Side-chain changes in a nanobody designed against ThiS

The target, sulfur carrier protein ThiS from Pseudomonadota: MPARALTSPPAVTVTVTLNGEALQVRAGTTLADVLAQRGIDPKSVATAVNAEFVPRTARAATVLRTNDSITTFQAIVGG

The starting binder, a 118-residue nanobody: EVQLQESGGGLVQAGGSLRLSCAASGSLSGYNIYGWYRQAPGKQREVVAVIEGDGIANYVDSVKGRFTISRDNAKNTVYLQMNSLKPEDTAVYYCNVQNEYDPSLREWGKGTLVTVSS

The site comprised target strand residues A46, A48 and T72 to Q74, the loop residues N50 to F53 and P55, helical T57, and the tail from A75 to G79. The binder's CDR2 lay against target F53, F73 and the tail, its framework met N50 to F53, and CDR3 reached T57. Numbering is sequential along each chain and follows no antibody scheme.

All structures and binding effects described here were computed, and none was measured. Each mutant was compared with the reference, the best design up to that point.

The first mutant was A57P, in CDR2, where the alanine formed a backbone hydrogen bond with target I76. The model suggested that A57P did not affect recognition of the target, and it was not kept. The bond survived, and binder E52 gained contacts with target R56. Proline lacks an amide hydrogen, so the bond presumably used its carbonyl.

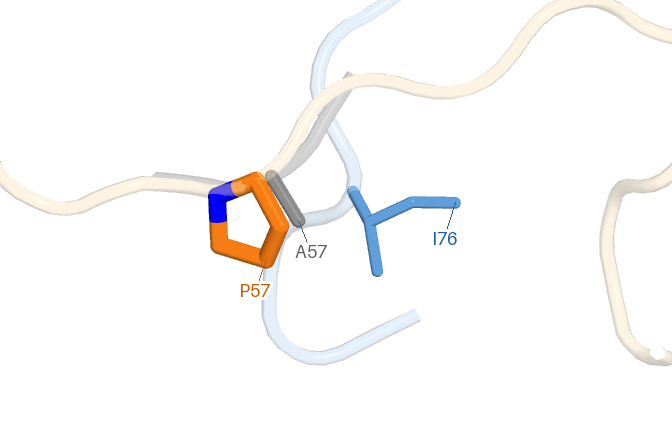
Binder A57P beside target I76, with the old side chain gray, the new one orange and target residues blue. The close-ups each come from a single predicted structure, whose polar contacts are dashed; the text counts only contacts that most of the models share.

Q98W changed a CDR3 glutamine that only grazed target F53. The complex was predicted to form about as readily, and the reference stayed. Tryptophan rested against target P55, but this extra nonpolar contact apparently added little.

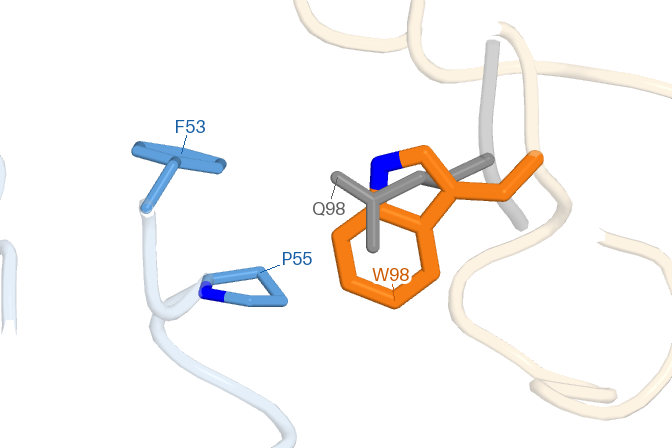
Binder Q98W with target F53 and P55.

E52F replaced the binder's CDR2 glutamate, which lay against target F53. Predicted recognition was far poorer, and the change was dropped. The mutant could not be placed reliably on the target, leaving its contacts unknown. Pairing two aromatic rings can be favorable, but here the ring may have been too bulky, or the charge may have been needed near target R56.

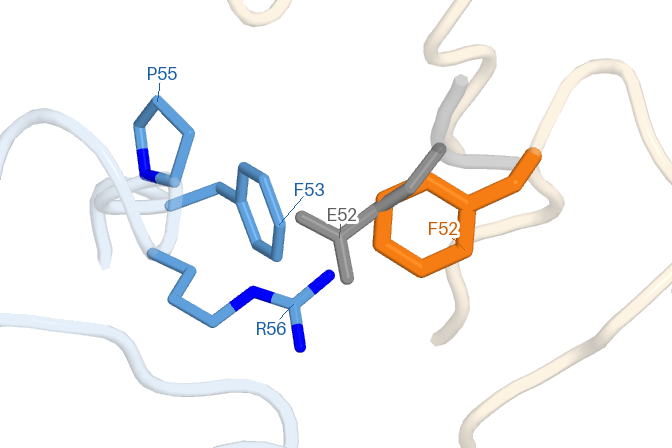
Binder E52F with target F53, P55 and R56.

In CDR3, E100N shortened and neutralized a residue whose backbone hydrogen-bonded to target T57. Affinity was estimated to be lower than that of the reference, which was retained. No dependable binding geometry emerged. Asparagine has the same backbone groups, so that bond alone did not explain the loss.

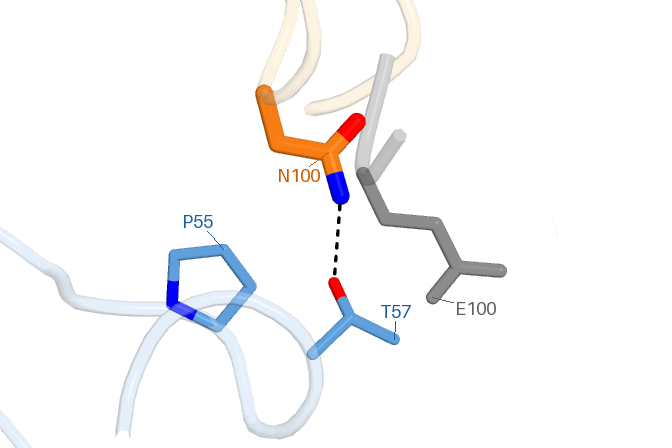
Binder E100N with target P55 and T57.

E100W put a large aromatic at the same position, again facing target T57. The reference was predicted to remain the better binder, and this mutant's placement was also uncertain. Since both a smaller and a larger neutral residue fell short, glutamate's charge or flexible reach may have mattered.

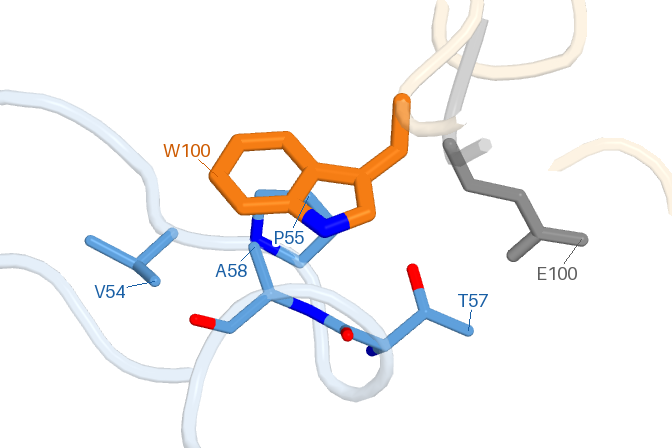
Binder E100W, laid onto the earlier design's pose, with target V54, P55, T57 and A58.

V50S made a small polar residue of the CDR2 valine that packed against target F53. The model suggested that this greatly hindered recognition, so valine stayed. There was no trustworthy complex to inspect, but a hydroxyl would probably be a poor substitute for nonpolar surface beside an aromatic ring.

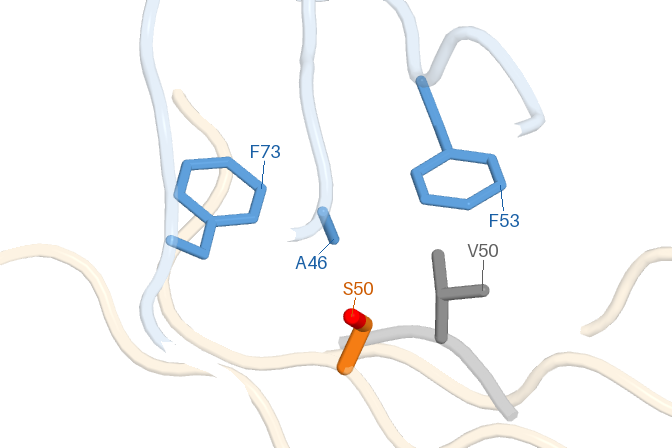
Binder V50S with target A46, F53 and F73.

V50L instead lengthened that valine by one carbon, keeping a hydrophobic group beside target F53. The complex was predicted to form much less readily, and leucine was rejected too. Again the model settled on no clear arrangement. Hydrophobicity alone seemed insufficient, pointing to a need for valine's compact, branched shape.

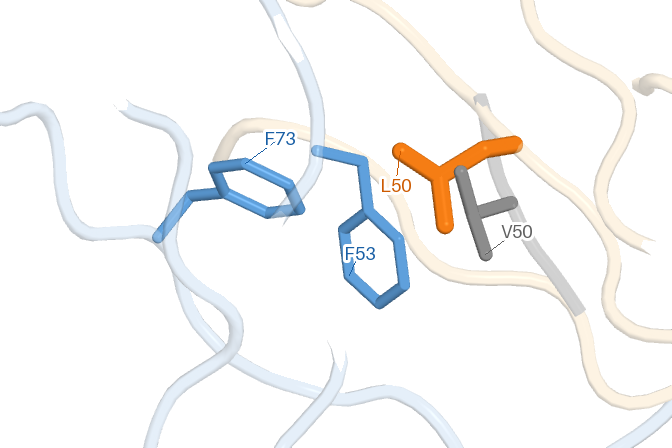
Binder V50L with target F53 and F73.

Y59P changed a CDR2 tyrosine that leaned on target I76. Predicted recognition was better, and this mutant became the reference. Proline still touched I76, while binder E52 gained packing and a backbone hydrogen bond with target R56. Those gains had also accompanied the neutral A57P, so a likelier reason was that proline's rigid ring held CDR2 in a shape suited to the tail.

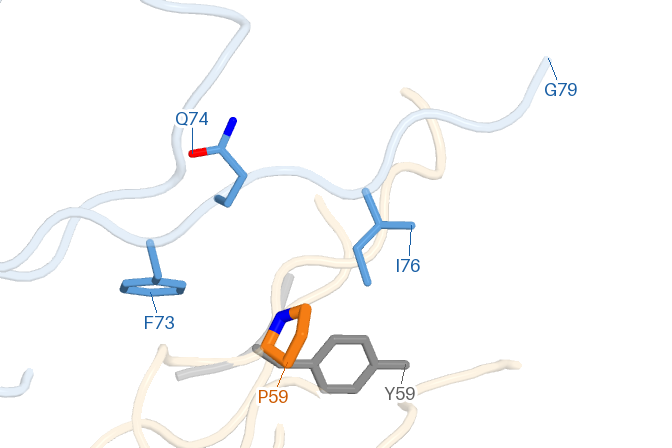
Binder Y59P with target F73, Q74, I76 and G79.

Next, I56T altered the CDR2 isoleucine resting on target A75. Affinity was estimated to be higher than that of the reference, and T56 was carried forward alongside P59. Threonine kept the A75 contact, while binder E52 lost its packing and backbone bond with target R56. The contacts did not explain the gain, though a smaller, more polar branched residue may have sat more comfortably beside the tail.

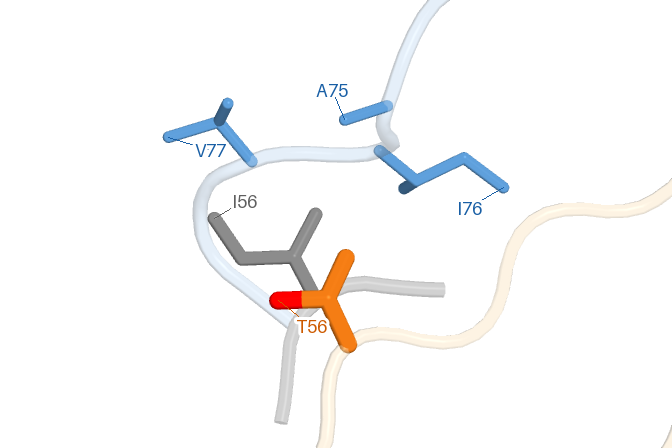
Binder I56T with target A75, I76 and V77.

N58S trimmed a well-connected CDR2 asparagine, which touched target A46, F73 and A75 and hydrogen-bonded to the A75 backbone. The mutant was predicted to outperform the reference and took its place. Serine touched only F73, and binder E52 lost a salt bridge to target R56. However, binder T56 now reached target V77, binder A57 regained its backbone bond to I76, and binder K64 hydrogen-bonded to Q74. The smaller residue probably let the tail settle closer to its neighbors.

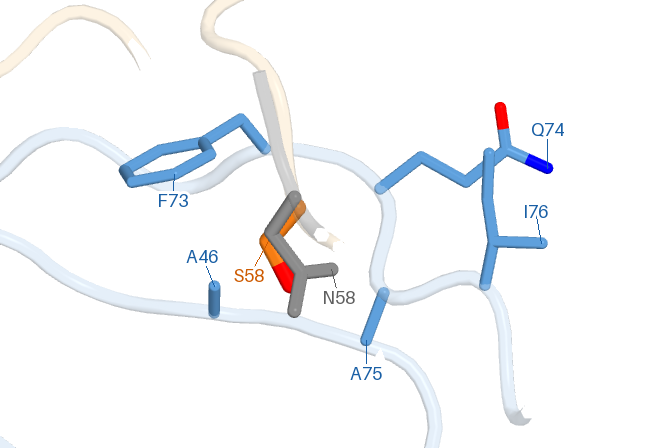
Binder N58S with target A46, F73, Q74, A75 and I76.

A57E added a charge to the binder residue whose backbone bonded to target I76. The model suggested no real effect on recognition, and alanine was retained. The bond persisted, as it had with proline, consistent with a position that worked through its main chain.

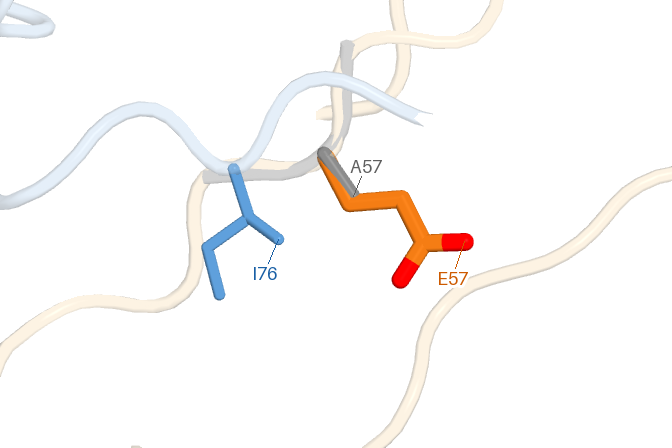
Binder A57E with target I76.

V50F offered an aromatic ring in place of the binder valine contacting target F53. The complex was predicted to form far less readily, and the reference stood. Phenylalanine still met F53, and binder E52 gained contacts with target R56, including a salt bridge, but binder E100 lost its packing on target P55. The ring may have wedged the surfaces out of their best fit, in keeping with a space sized for valine.

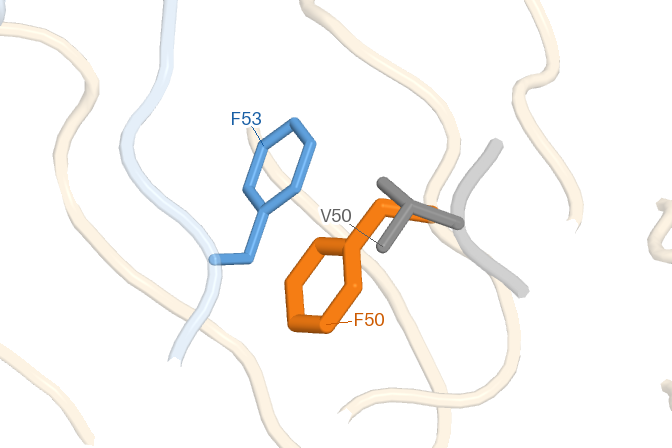
Binder V50F with target F53.

S58I placed a branched hydrophobe where the binder's serine touched target F73. Predicted recognition was much poorer, so serine stayed. Isoleucine reached target A46, F73 and A75, and the salt bridge from binder E52 to target R56 returned. Meanwhile binder T56 lost both A75 and V77, and binder K64 lost its bond to Q74. Like asparagine, the larger residue seemed to make its own contacts at its neighbors' expense.

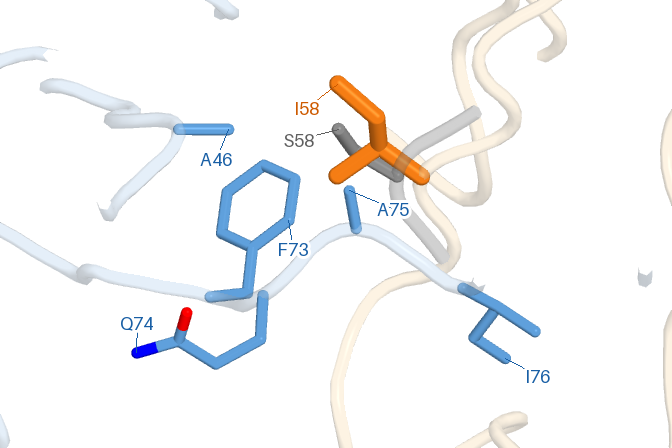
Binder S58I with target A46, F73, Q74, A75 and I76.

R106N removed a CDR3 arginine that formed a salt bridge with the target's E52. Estimated affinity was close to that of the reference, and the change was not adopted. Asparagine made no lasting target contact, and binder E100 traded its backbone bond to target T57 for packing. The bridge was apparently dispensable, as ion pairs often are when water competes for them.

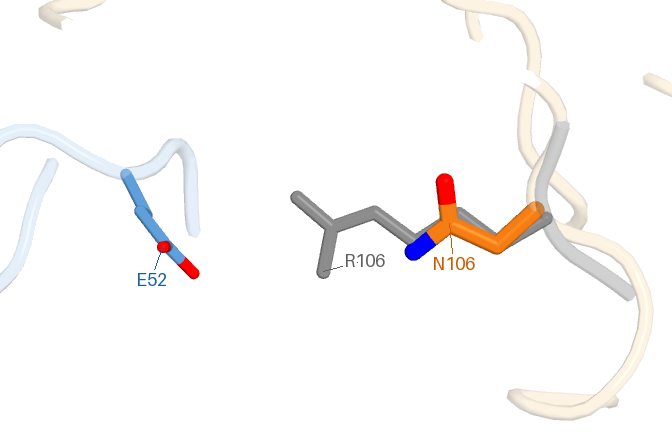
Binder R106N with target E52.

T56G removed the binder side chain that lay on target A75 and V77. The reference was predicted to bind better and was kept. Glycine only brushed target I76. Binder V47 and E100 lost packing on target A51 and P55, respectively, although binder E52 gained contacts with target R56. Lost support for the tail and a more flexible loop could both have contributed.

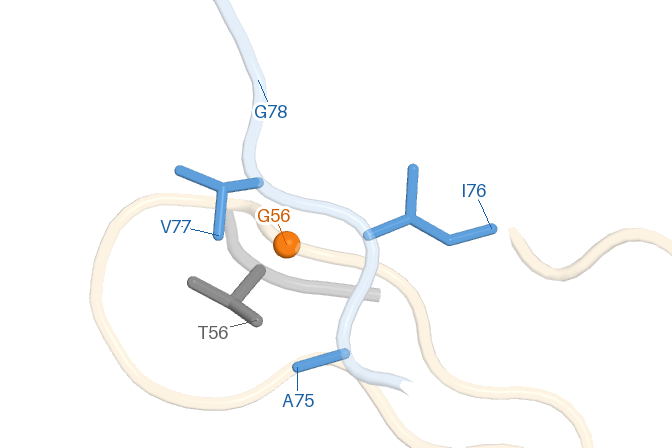
Binder T56G with target A75, I76, V77 and G78.

P59Y restored the binder's original tyrosine where proline touched target I76, now with T56 and S58 present. The model suggested that this severely hindered recognition, and proline stayed. Tyrosine also packed on I76, and binder V47 gained contact with target F73, so the contacts offered no explanation. The penalty exceeded proline's earlier gain, hinting that the remodeled CDR2 relied more on its rigidity.

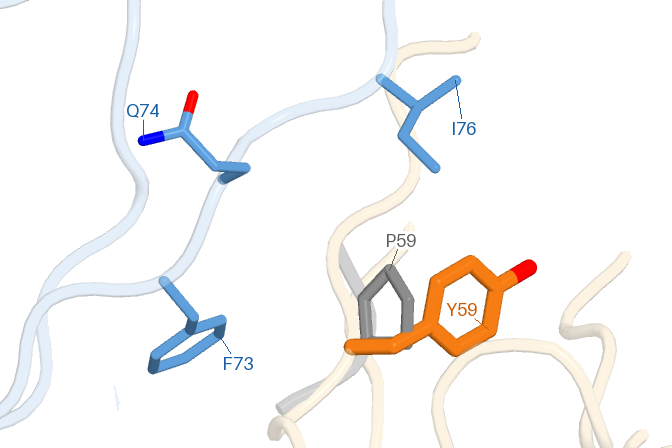
Binder P59Y with target F73, Q74 and I76.

Y101L exchanged a CDR3 tyrosine that rested on target T57. The complex was predicted to form about as readily, and the reference was unchanged. Leucine scarcely reached T57, which suggested that the ring's contact had contributed little.

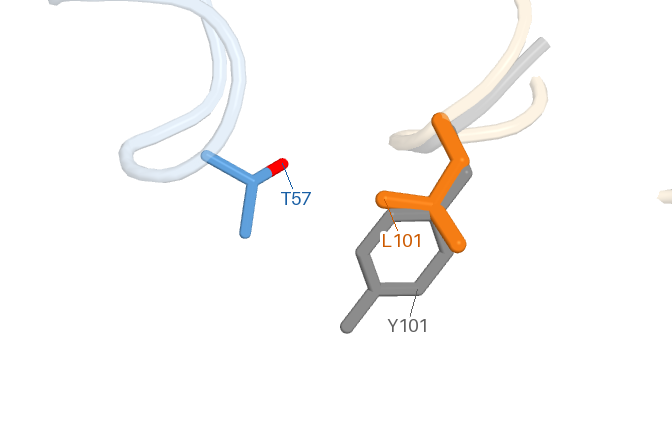
Binder Y101L with target T57.

The best design overall carried I56T/N58S/Y59P. It was predicted to bind far better than the starting nanobody, and its interface was modelled with confidence.

Its sequence: EVQLQESGGGLVQAGGSLRLSCAASGSLSGYNIYGWYRQAPGKQREVVAVIEGDGTASPVDSVKGRFTISRDNAKNTVYLQMNSLKPEDTAVYYCNVQNEYDPSLREWGKGTLVTVSS

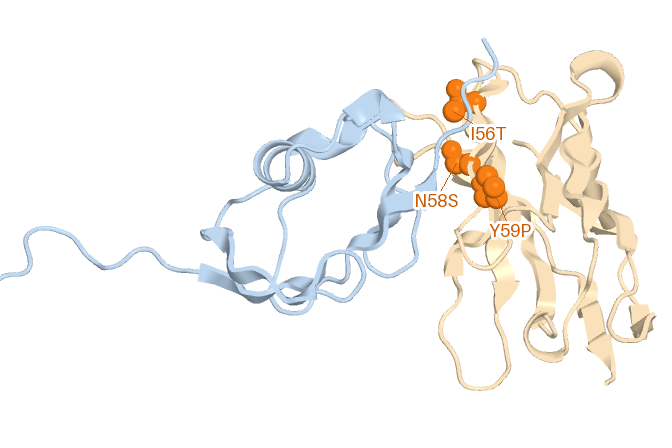
The final complex, with the target pale blue, the binder pale orange and the side chains that differ from the start as orange spheres.

Taken together, the predictions favored a binder that fitted closely around target F53 and made room for the stretch from F73 to V77. Against F53 they favored valine at binder position 50, over serine, leucine or phenylalanine, and glutamate over phenylalanine at 52. Along the tail they favored a modest branched side chain at 56 (threonine), a small one at 58 (serine) and proline at 59. Near target P55 and T57, glutamate was preferred at 100. Binder I33, Y37, Q44, V47, V60 and K64 also contacted the target but were never varied.

Binder positions 57, 98, 101 and 106 tolerated the changes tried, and contacts with target R56 were no guide to the outcome. The predictions argued against adding bulk at 50, 52 or 58, stripping the side chain from 56, and giving up the proline at 59. Above all, they favored side chains that let the whole CDR2 segment meet the target, even when those side chains made fewer contacts themselves.